The target is the HTH-type transcriptional repressor YtrA from Pseudoalteromonas: MSIDLIHAIYTINTQASSALYRQVMEQTKQGIRAGLLQPGQQLPSVRVMASSLQVNPMTISKAFSQLEQQGVLERRKGIGMLVAEQHNISNYSDALLTQRDQFLTLAKQQKLSDDAIITIVQDALSALSNRT

The starting design is a 67-residue minibinder: MSKVERKAANMTAKEQAAALKKLYKKFRSLYDKKEKGKGVTAADLEKVSKIIRIILAELQKKYKAAQ

In silico complex, binder last:
């Protein structure tokens, strides 16, 4: 990741009420939502990020650790921190995505195939259109 | 190649980075409005994100060629 891209994604405001590590976390999540950070993409090291953004390395380390705990980032041995392949960051609302995941969990518990799941959704959409 | 892809390819790396910064700021503003229920849809965000991904792909090609 180039220094130009780091500064395209991250704008740190030391005079804002929000803690610096929260700014890094939020801007990382927004970078993923916007498509500037892609699944499997390696982030710069803590030292490179801290140097580029002129913040304490502990600020970056804390932000990355919490993003890892949230499943937004993943640590890969010998490589560093990457955007998680199966992160839950998207342009859809969190409520909608939660309902999607709950539906898929139930469907898999009932051992439905992917095709059967698609059919259930298609049939439901058709039924909904007929009511309205 | 779409018109957006052609325009992005004709930009310099510096112009591409500046465009990404502006588009990202627009995306964040729209996202905040969507979270507050102010008439922004997921489709509105996707339109901006699609342009971001196109420009980013062209910028990454330039960095790869410079290695």
């Amino acid at each position: 990741m180039s220094i130009d891209l780091i500064h395209a994604i991250y704008t740190i405001n030391t005079q804002a009420s929000s803690a610096l590590y929260r700014q890094v976390m939020e801007q990382t999540k927004q970078g993923i939502r916007a498509g500037l950070l892609q699944p499997g993409q390696q982030l710069p090291s803590v030292r490179v990020m801290a140097s580029s953004l002129q913040v304490n390395p502990m600020t970056i380390s804390k932000a990355f650790s919490q993003l890892e705990q949230q499943g937004v980032l993943e640590r890969r041995k010998g490589i560093g921190m990457l955007v998680a392949e199966q992160h839950n960051i998207s342009n859809y609302s969190d409520a909608l995505l939660t309902q999607r995941d709950q539906f898929l969990t139930l469907a898999k518990q009932q051992k439905l195939s992917d095709d059967a799941i698609i059919t259930i959704v298609q049939d439901a959409l058709s039924a909904l259109s007929n009511r309205t | 190649m779409s018109k957006v892809e052609r325009k992005a390819a004709n930009m310099t790396a510096k112009e591409q980075a500046a465009a990404l910064k502006k588009l990202y700021k627009k995306f964040r503003s729209l996202y905040d409005k969507k979270e507050k229920g102010k008439g922004v849809t997921a489709a509105d965000l996707e339109k901006v994100s699609k342009i971001i991904r196109i420009i980013l792909a062209e910028l990454q090609k330039k960095y790869k060629a410079a290695q």

The site centres on target residues Gln30, Arg33 and Ala34 in a helix, and Gly35 and Leu36 in the following loop. The target's helical Ala8 and Ile9 and loop residues Asn91 and Tyr92 extend this surface, which the binder meets with its second and third helices. All structures and outcomes here are model predictions, so experiments might show something different. Each mutant is made from, and compared with, the working design, meaning the best so far.

## Mutant 1: K21L/Y24H

In the binder's second helix, Lys21 has no steady contact, while Tyr24 lies against target Ala8, Ile9, Gln30, Ala34 and Leu36. According to the structural model, K21L/Y24H greatly decreases binding. Leu21 meets target Ala8, and His24 hydrogen-bonds to the backbone of Ala8 and Ile9 but misses Gln30 and Ala34. Contacts with target Asn91 and Tyr92 also thin out, which may contribute, though neither change is isolated.

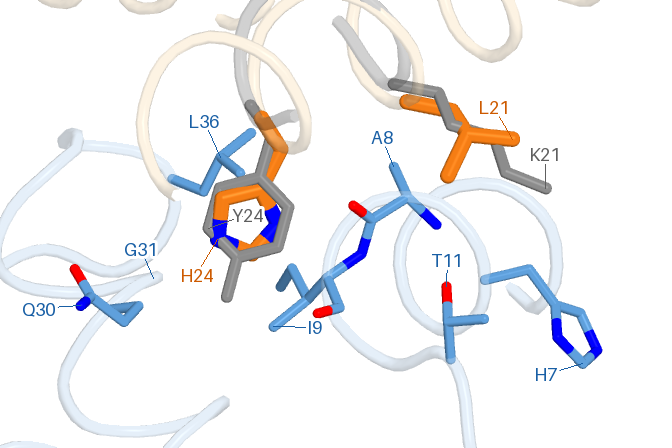
K21L/Y24H near target Ala8, Ile9 and Leu36, with old side chains gray, new ones orange and target residues blue. In every panel, a dashed line is a polar contact in that particular model; the text goes by what most predictions agree on, which may be fewer bonds.

## Mutant 2: I52M

Ile52, in the binder's third helix, rests on target Ala34 and Leu36. I52M is a predicted loss for binding. Methionine keeps both partners and binder Arg28 reaches target Gln27, but contacts with target Asn91 and Tyr92 are lost. The branched, less flexible isoleucine may seat the helix better.

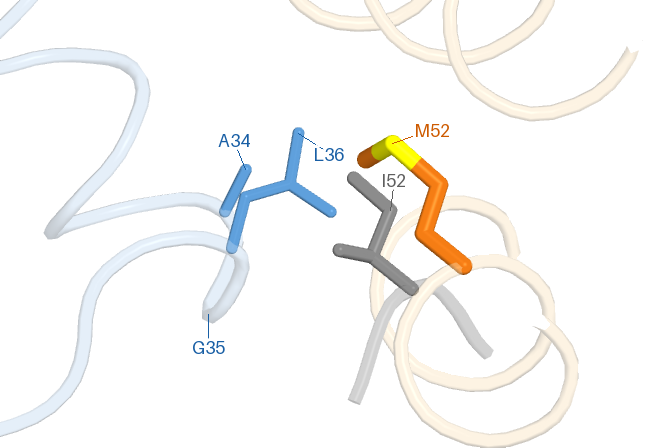
I52M beside target Ala34, Gly35 and Leu36.

## Mutant 3: L20W/S49V

Binder Leu20 grazes target Leu36, while Ser49, in the third helix, sits against target Ala34 and hydrogen-bonds to its backbone. With L20W/S49V, the complex is expected to form far less readily. No reliable bound arrangement emerges. Valine lacks serine's hydroxyl and tryptophan adds considerable bulk, so either could be responsible.

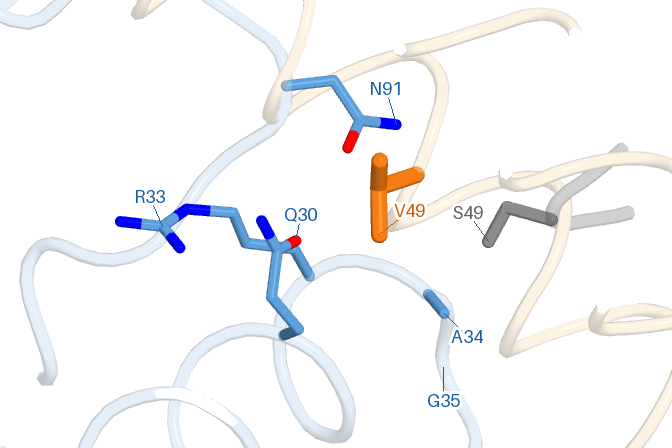
S49V laid onto the working design's pose, near target Arg33, Ala34 and Gly35.

## Mutant 4: S49L

Here binder Ser49, the partner of target Ala34, changes alone. The predicted effect of S49L on affinity is strongly detrimental. The binder cannot be placed with confidence. A position so close to the target backbone probably needs a small hydrogen-bonding side chain, which neither leucine nor valine provides.

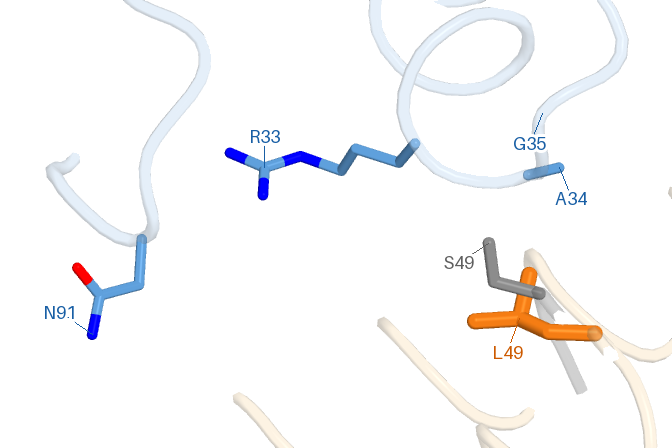
S49L near target Arg33, Ala34, Gly35 and Asn91.

## Mutant 5: K34E

Lys34, in the binder's second helix, has no lasting contact with the target. K34E is computed to be unfavorable for binding. Glu34 finds no partner either, and binder Glu35 now lies near target Asp94. Repulsion between negative charges is a plausible cause.

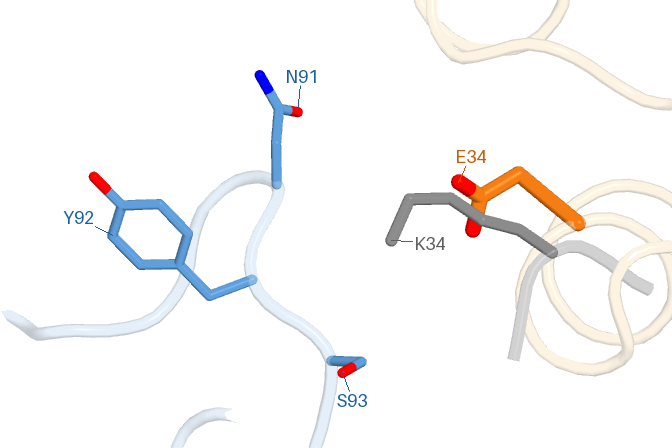
K34E near target Asn91, Tyr92 and Ser93.

## Mutant 6: Y24T/R53L

Binder Tyr24 bridges the target's Ala8 and Ala34 regions, and Arg53, in the third helix, lies on target Gly35. In the model, Y24T/R53L sharply decreases binding. Thr24 bonds to the backbone of target Ala8 and touches Leu36, while Leu53 stays on target Gly35. The binder shifts and sheds contacts with target Asn91 and Tyr92, which may explain the loss.

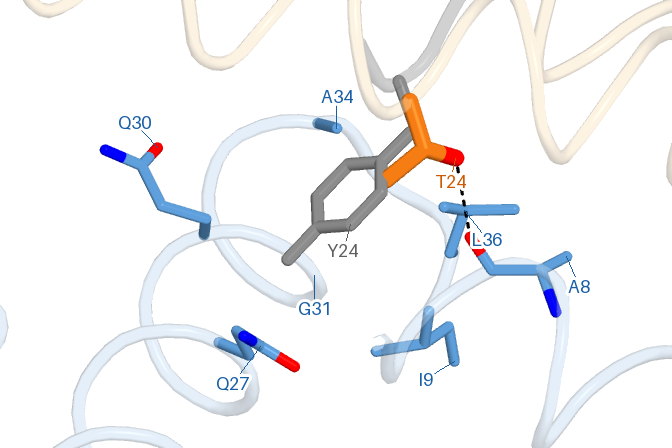
Y24T among target Ala8, Ile9, Gln30 and Leu36.

## Mutant 7: A42G/E46T

In the binder's third helix, Ala42 touches target Asn91 and Tyr92, and Glu46 hydrogen-bonds to that asparagine. A42G/E46T is a large predicted loss for binding. The resulting placement is uncertain. Both replacements favor helices less than the originals, and threonine may be too short to keep the hydrogen bond.

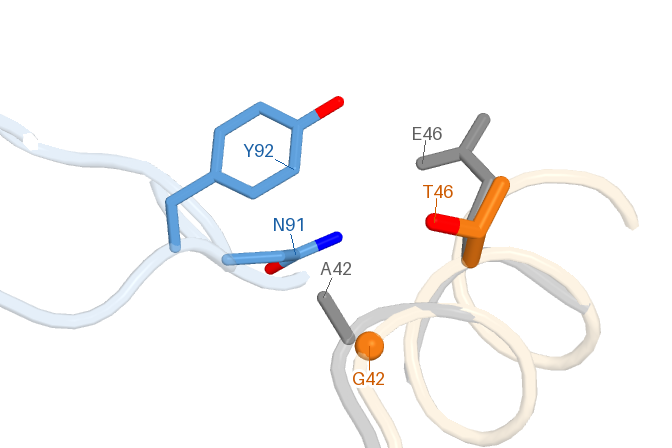
A42G/E46T laid onto the working design's pose, beside target Asn91 and Tyr92.

## Mutant 8: L56P

Binder Leu56 presses against target Leu36. If the binder undergoes L56P, the complex is predicted to form much less readily. There is no dependable pose to inspect, but proline lacks the backbone hydrogen that a helix uses. It probably distorts the third helix while removing a hydrophobic contact.

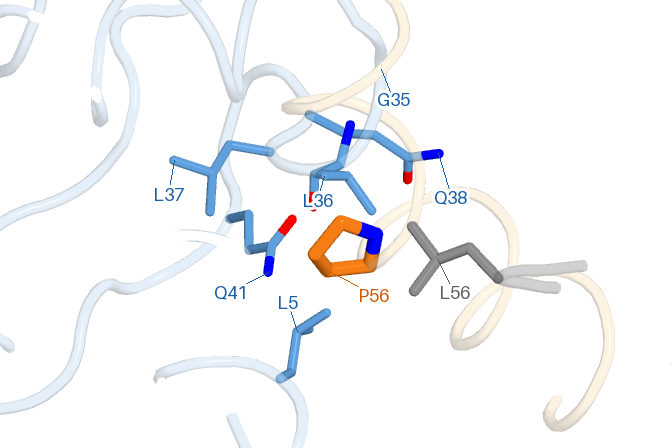
L56P laid onto the working design's pose, near target Leu5, Gly35 and Leu36.

## Mutant 9: A17I/A42Y

Ala17, in the binder's second helix, has no steady partner, while Ala42 touches target Asn91 and Tyr92. The modelled effect of A17I/A42Y on affinity is beneficial, and this becomes the working design. Ile17 reaches target Asp4, whereas Tyr42 only brushes Asn91. Binder Glu46 loses its hydrogen bond and Ser49 its packing. The longer reach at position 17 may outweigh these losses, but the two changes cannot be separated.

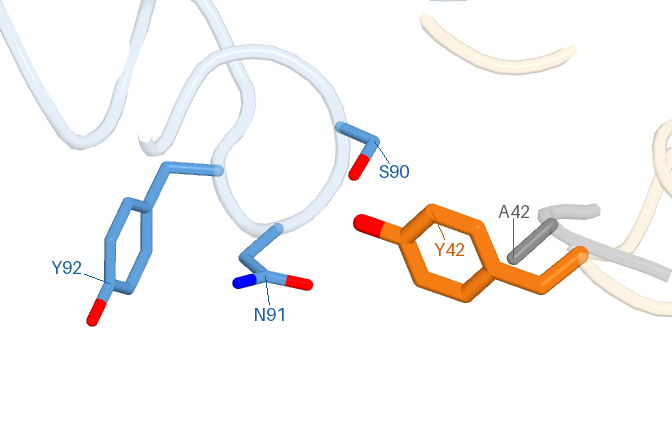
A42Y beside target Ser90, Asn91 and Tyr92.

## Mutant 10: F27H

Phe27, in the binder's second helix, covers target Arg33 and Ala34. F27H is computed to be about neutral for binding, so Phe27 stays. Histidine keeps both contacts and hydrogen-bonds to target Asn91. Binder Arg28, Glu46 and Ser49 gain hydrogen bonds, while Tyr31 loses one. Either flat ring seems to serve, and extra hydrogen bonds need not bring a net gain.

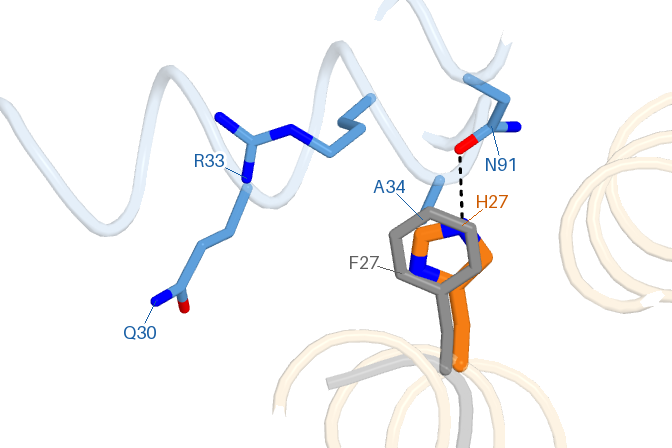
F27H among target Gln30, Arg33, Ala34 and Asn91.

## Mutant 11: I17E/Y24N

Binder Ile17 touches target Asp4, while Tyr24 spans the patch around target Ala8 and Leu36 and bonds to the backbone of Gln27. According to the model, I17E/Y24N greatly decreases binding. No trustworthy pose results. Glutamate may be repelled by target Asp4, and asparagine offers less surface than tyrosine, but this pair cannot tell us which matters.

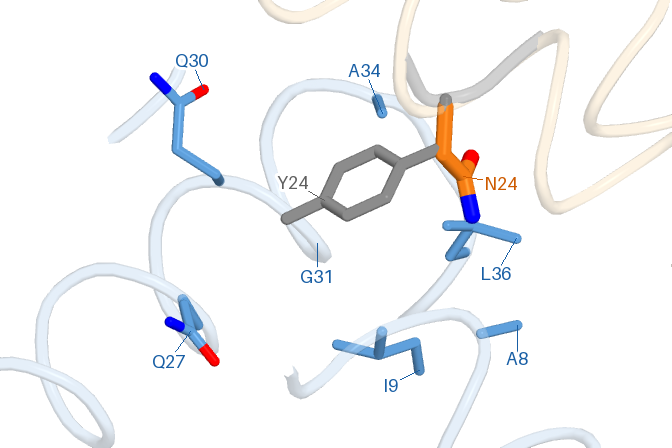
Y24N laid onto the working design's pose, near target Ala8, Gln27 and Leu36.

## Mutant 12: F27V/I52W

Binder Phe27 lies on target Arg33 and Ala34, and binder Ile52 on Ala34 and Leu36. F27V/I52W is a heavy predicted loss for binding. The model cannot settle on a placement. Valine may leave a gap where the ring was, and tryptophan may crowd the centre of the site.

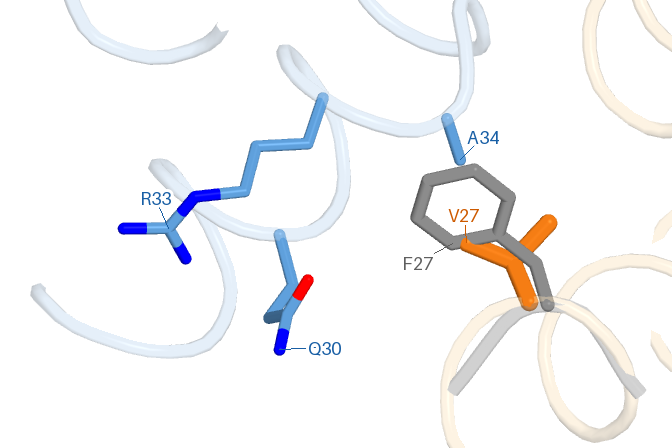
F27V laid onto the working design's pose, beside target Gln30, Arg33 and Ala34.

## Mutant 13: L20I/Y24N

Binder Leu20 contacts target Leu36, one helical turn from the broadly packed Tyr24. With L20I/Y24N, the complex is expected to form more readily, and both changes enter the working design. Ile20 and Asn24 both touch target Leu36, and Asn24 bonds to the backbone of target Ala8. Binder Arg28 and Ser49 gain packing against target Gln30 and Ala34, respectively.

A large ring at position 24 thus appears dispensable here, which casts suspicion on I17E in mutant 11. The backbone bond alone is unlikely to explain the gain, since His24 and Thr24 also make it.

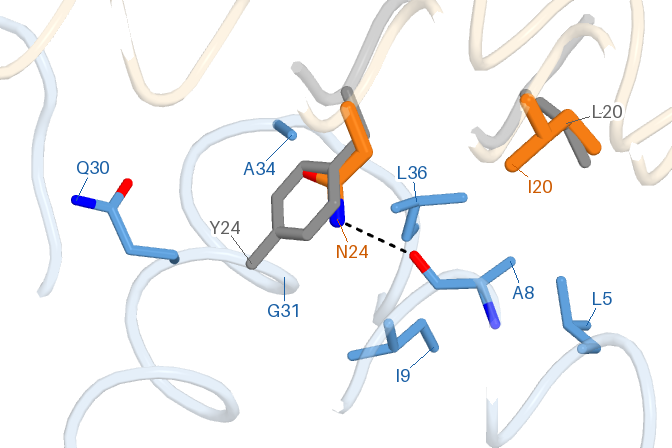
L20I/Y24N near target Leu5, Ala8 and Leu36.

## Mutant 14: N24Y/K34I

Binder Asn24 engages target Ala8 and Leu36, while Lys34 lightly touches target Asn91 and Tyr92. The predicted effect of N24Y/K34I on affinity is detrimental. Tyr24 recovers its broad packing, but Ile34 has no stable contact. Binder Tyr31 and Tyr42 gain backbone bonds to target Asp94 and Ser93, while some contacts with target Gln30, Arg33 and Asn91 disappear. Losing the lysine may matter, as K34E suggests, though the tyrosine could also contribute.

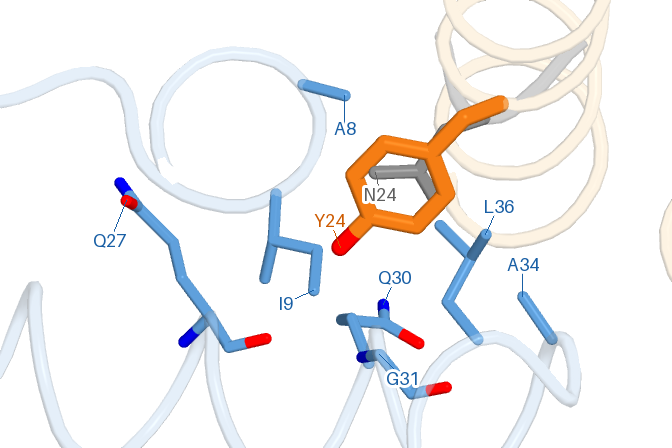
N24Y among target Ala8, Ile9, Gln30 and Leu36.

## Mutant 15: L59Y

Leu59, late in the binder's third helix, makes no consistent target contact. L59Y is computed to be favorable for binding and joins the working design. Tyr59 hydrogen-bonds to target Ser2, and binder Ile17 gains contact with target Leu5. Tyrosine's length and polar tip probably help secure the target's N-terminal end.

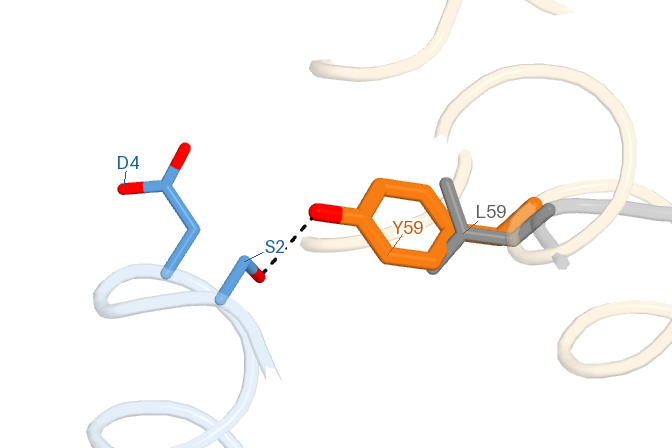
L59Y near target Ser2 and Asp4.

## Mutant 16: I17G/Y59A

Binder Ile17 rests on target Asp4 and Leu5, and Tyr59 bonds to target Ser2. In the model, I17G/Y59A decreases binding by a wide margin. Neither small replacement holds a contact, and interactions with target Asn91 and Tyr92 also fall away. This suggests that reaching the N-terminal segment matters, although glycine may also loosen the binder's helix.

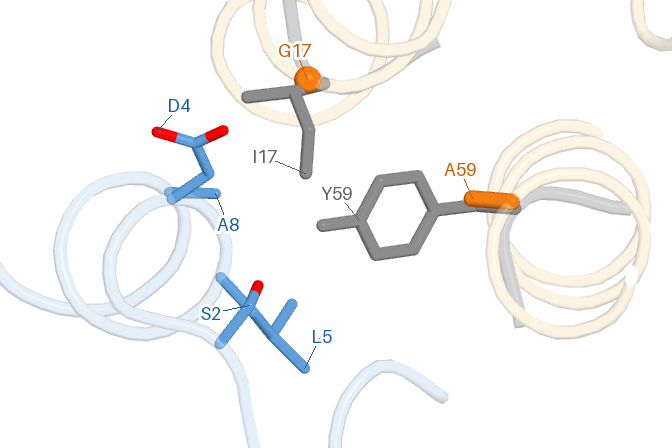
I17G/Y59A near target Ser2, Asp4, Leu5 and Ala8.

## The resulting design

The best design overall is mutant 15, which carries A17I/L20I/Y24N/A42Y/L59Y. Its interface is modelled with confidence, and it is predicted to bind far better than the start.

Its sequence is: MSKVERKAANMTAKEQIAAIKKLNKKFRSLYDKKEKGKGVTYADLEKVSKIIRIILAEYQKKYKAAQ

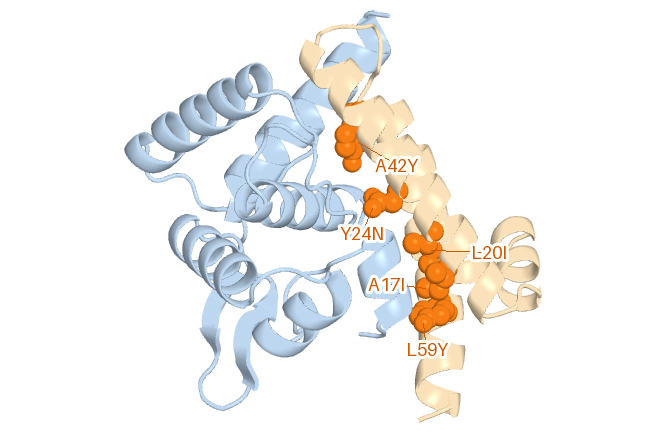
The final complex, with the target pale blue, the binder pale orange and side chains that differ from the start as orange spheres.

## What this target wants

The predictions favor aliphatic side chains around target Leu36, supplied by binder Ile20, Ile52 and Leu56, and a small hydrogen-bonding Ser49 against target Ala34. A flat ring at binder position 27 joins Tyr31 in covering target Arg33. Binder Asn24 suits the backbone of target Ala8, at least alongside Ile20.

At the edges, they favor side chains with reach: binder Ile17 against target Asp4 and Leu5, and binder Tyr59 bonding to Ser2. The binder's Lys34, Tyr42 and Leu45 hold the target's Asn91 loop. Of the retained changes, only L59Y shows its predicted benefit alone.

The predictions argue against leucine at binder position 49, methionine at 52, proline at 56 and negative charge at 34. Less directly, paired changes warn against glutamate or glycine at 17, tryptophan at 20 or 52, valine at 27 or 49, and trimming the side chains that face the target's Asn91 loop.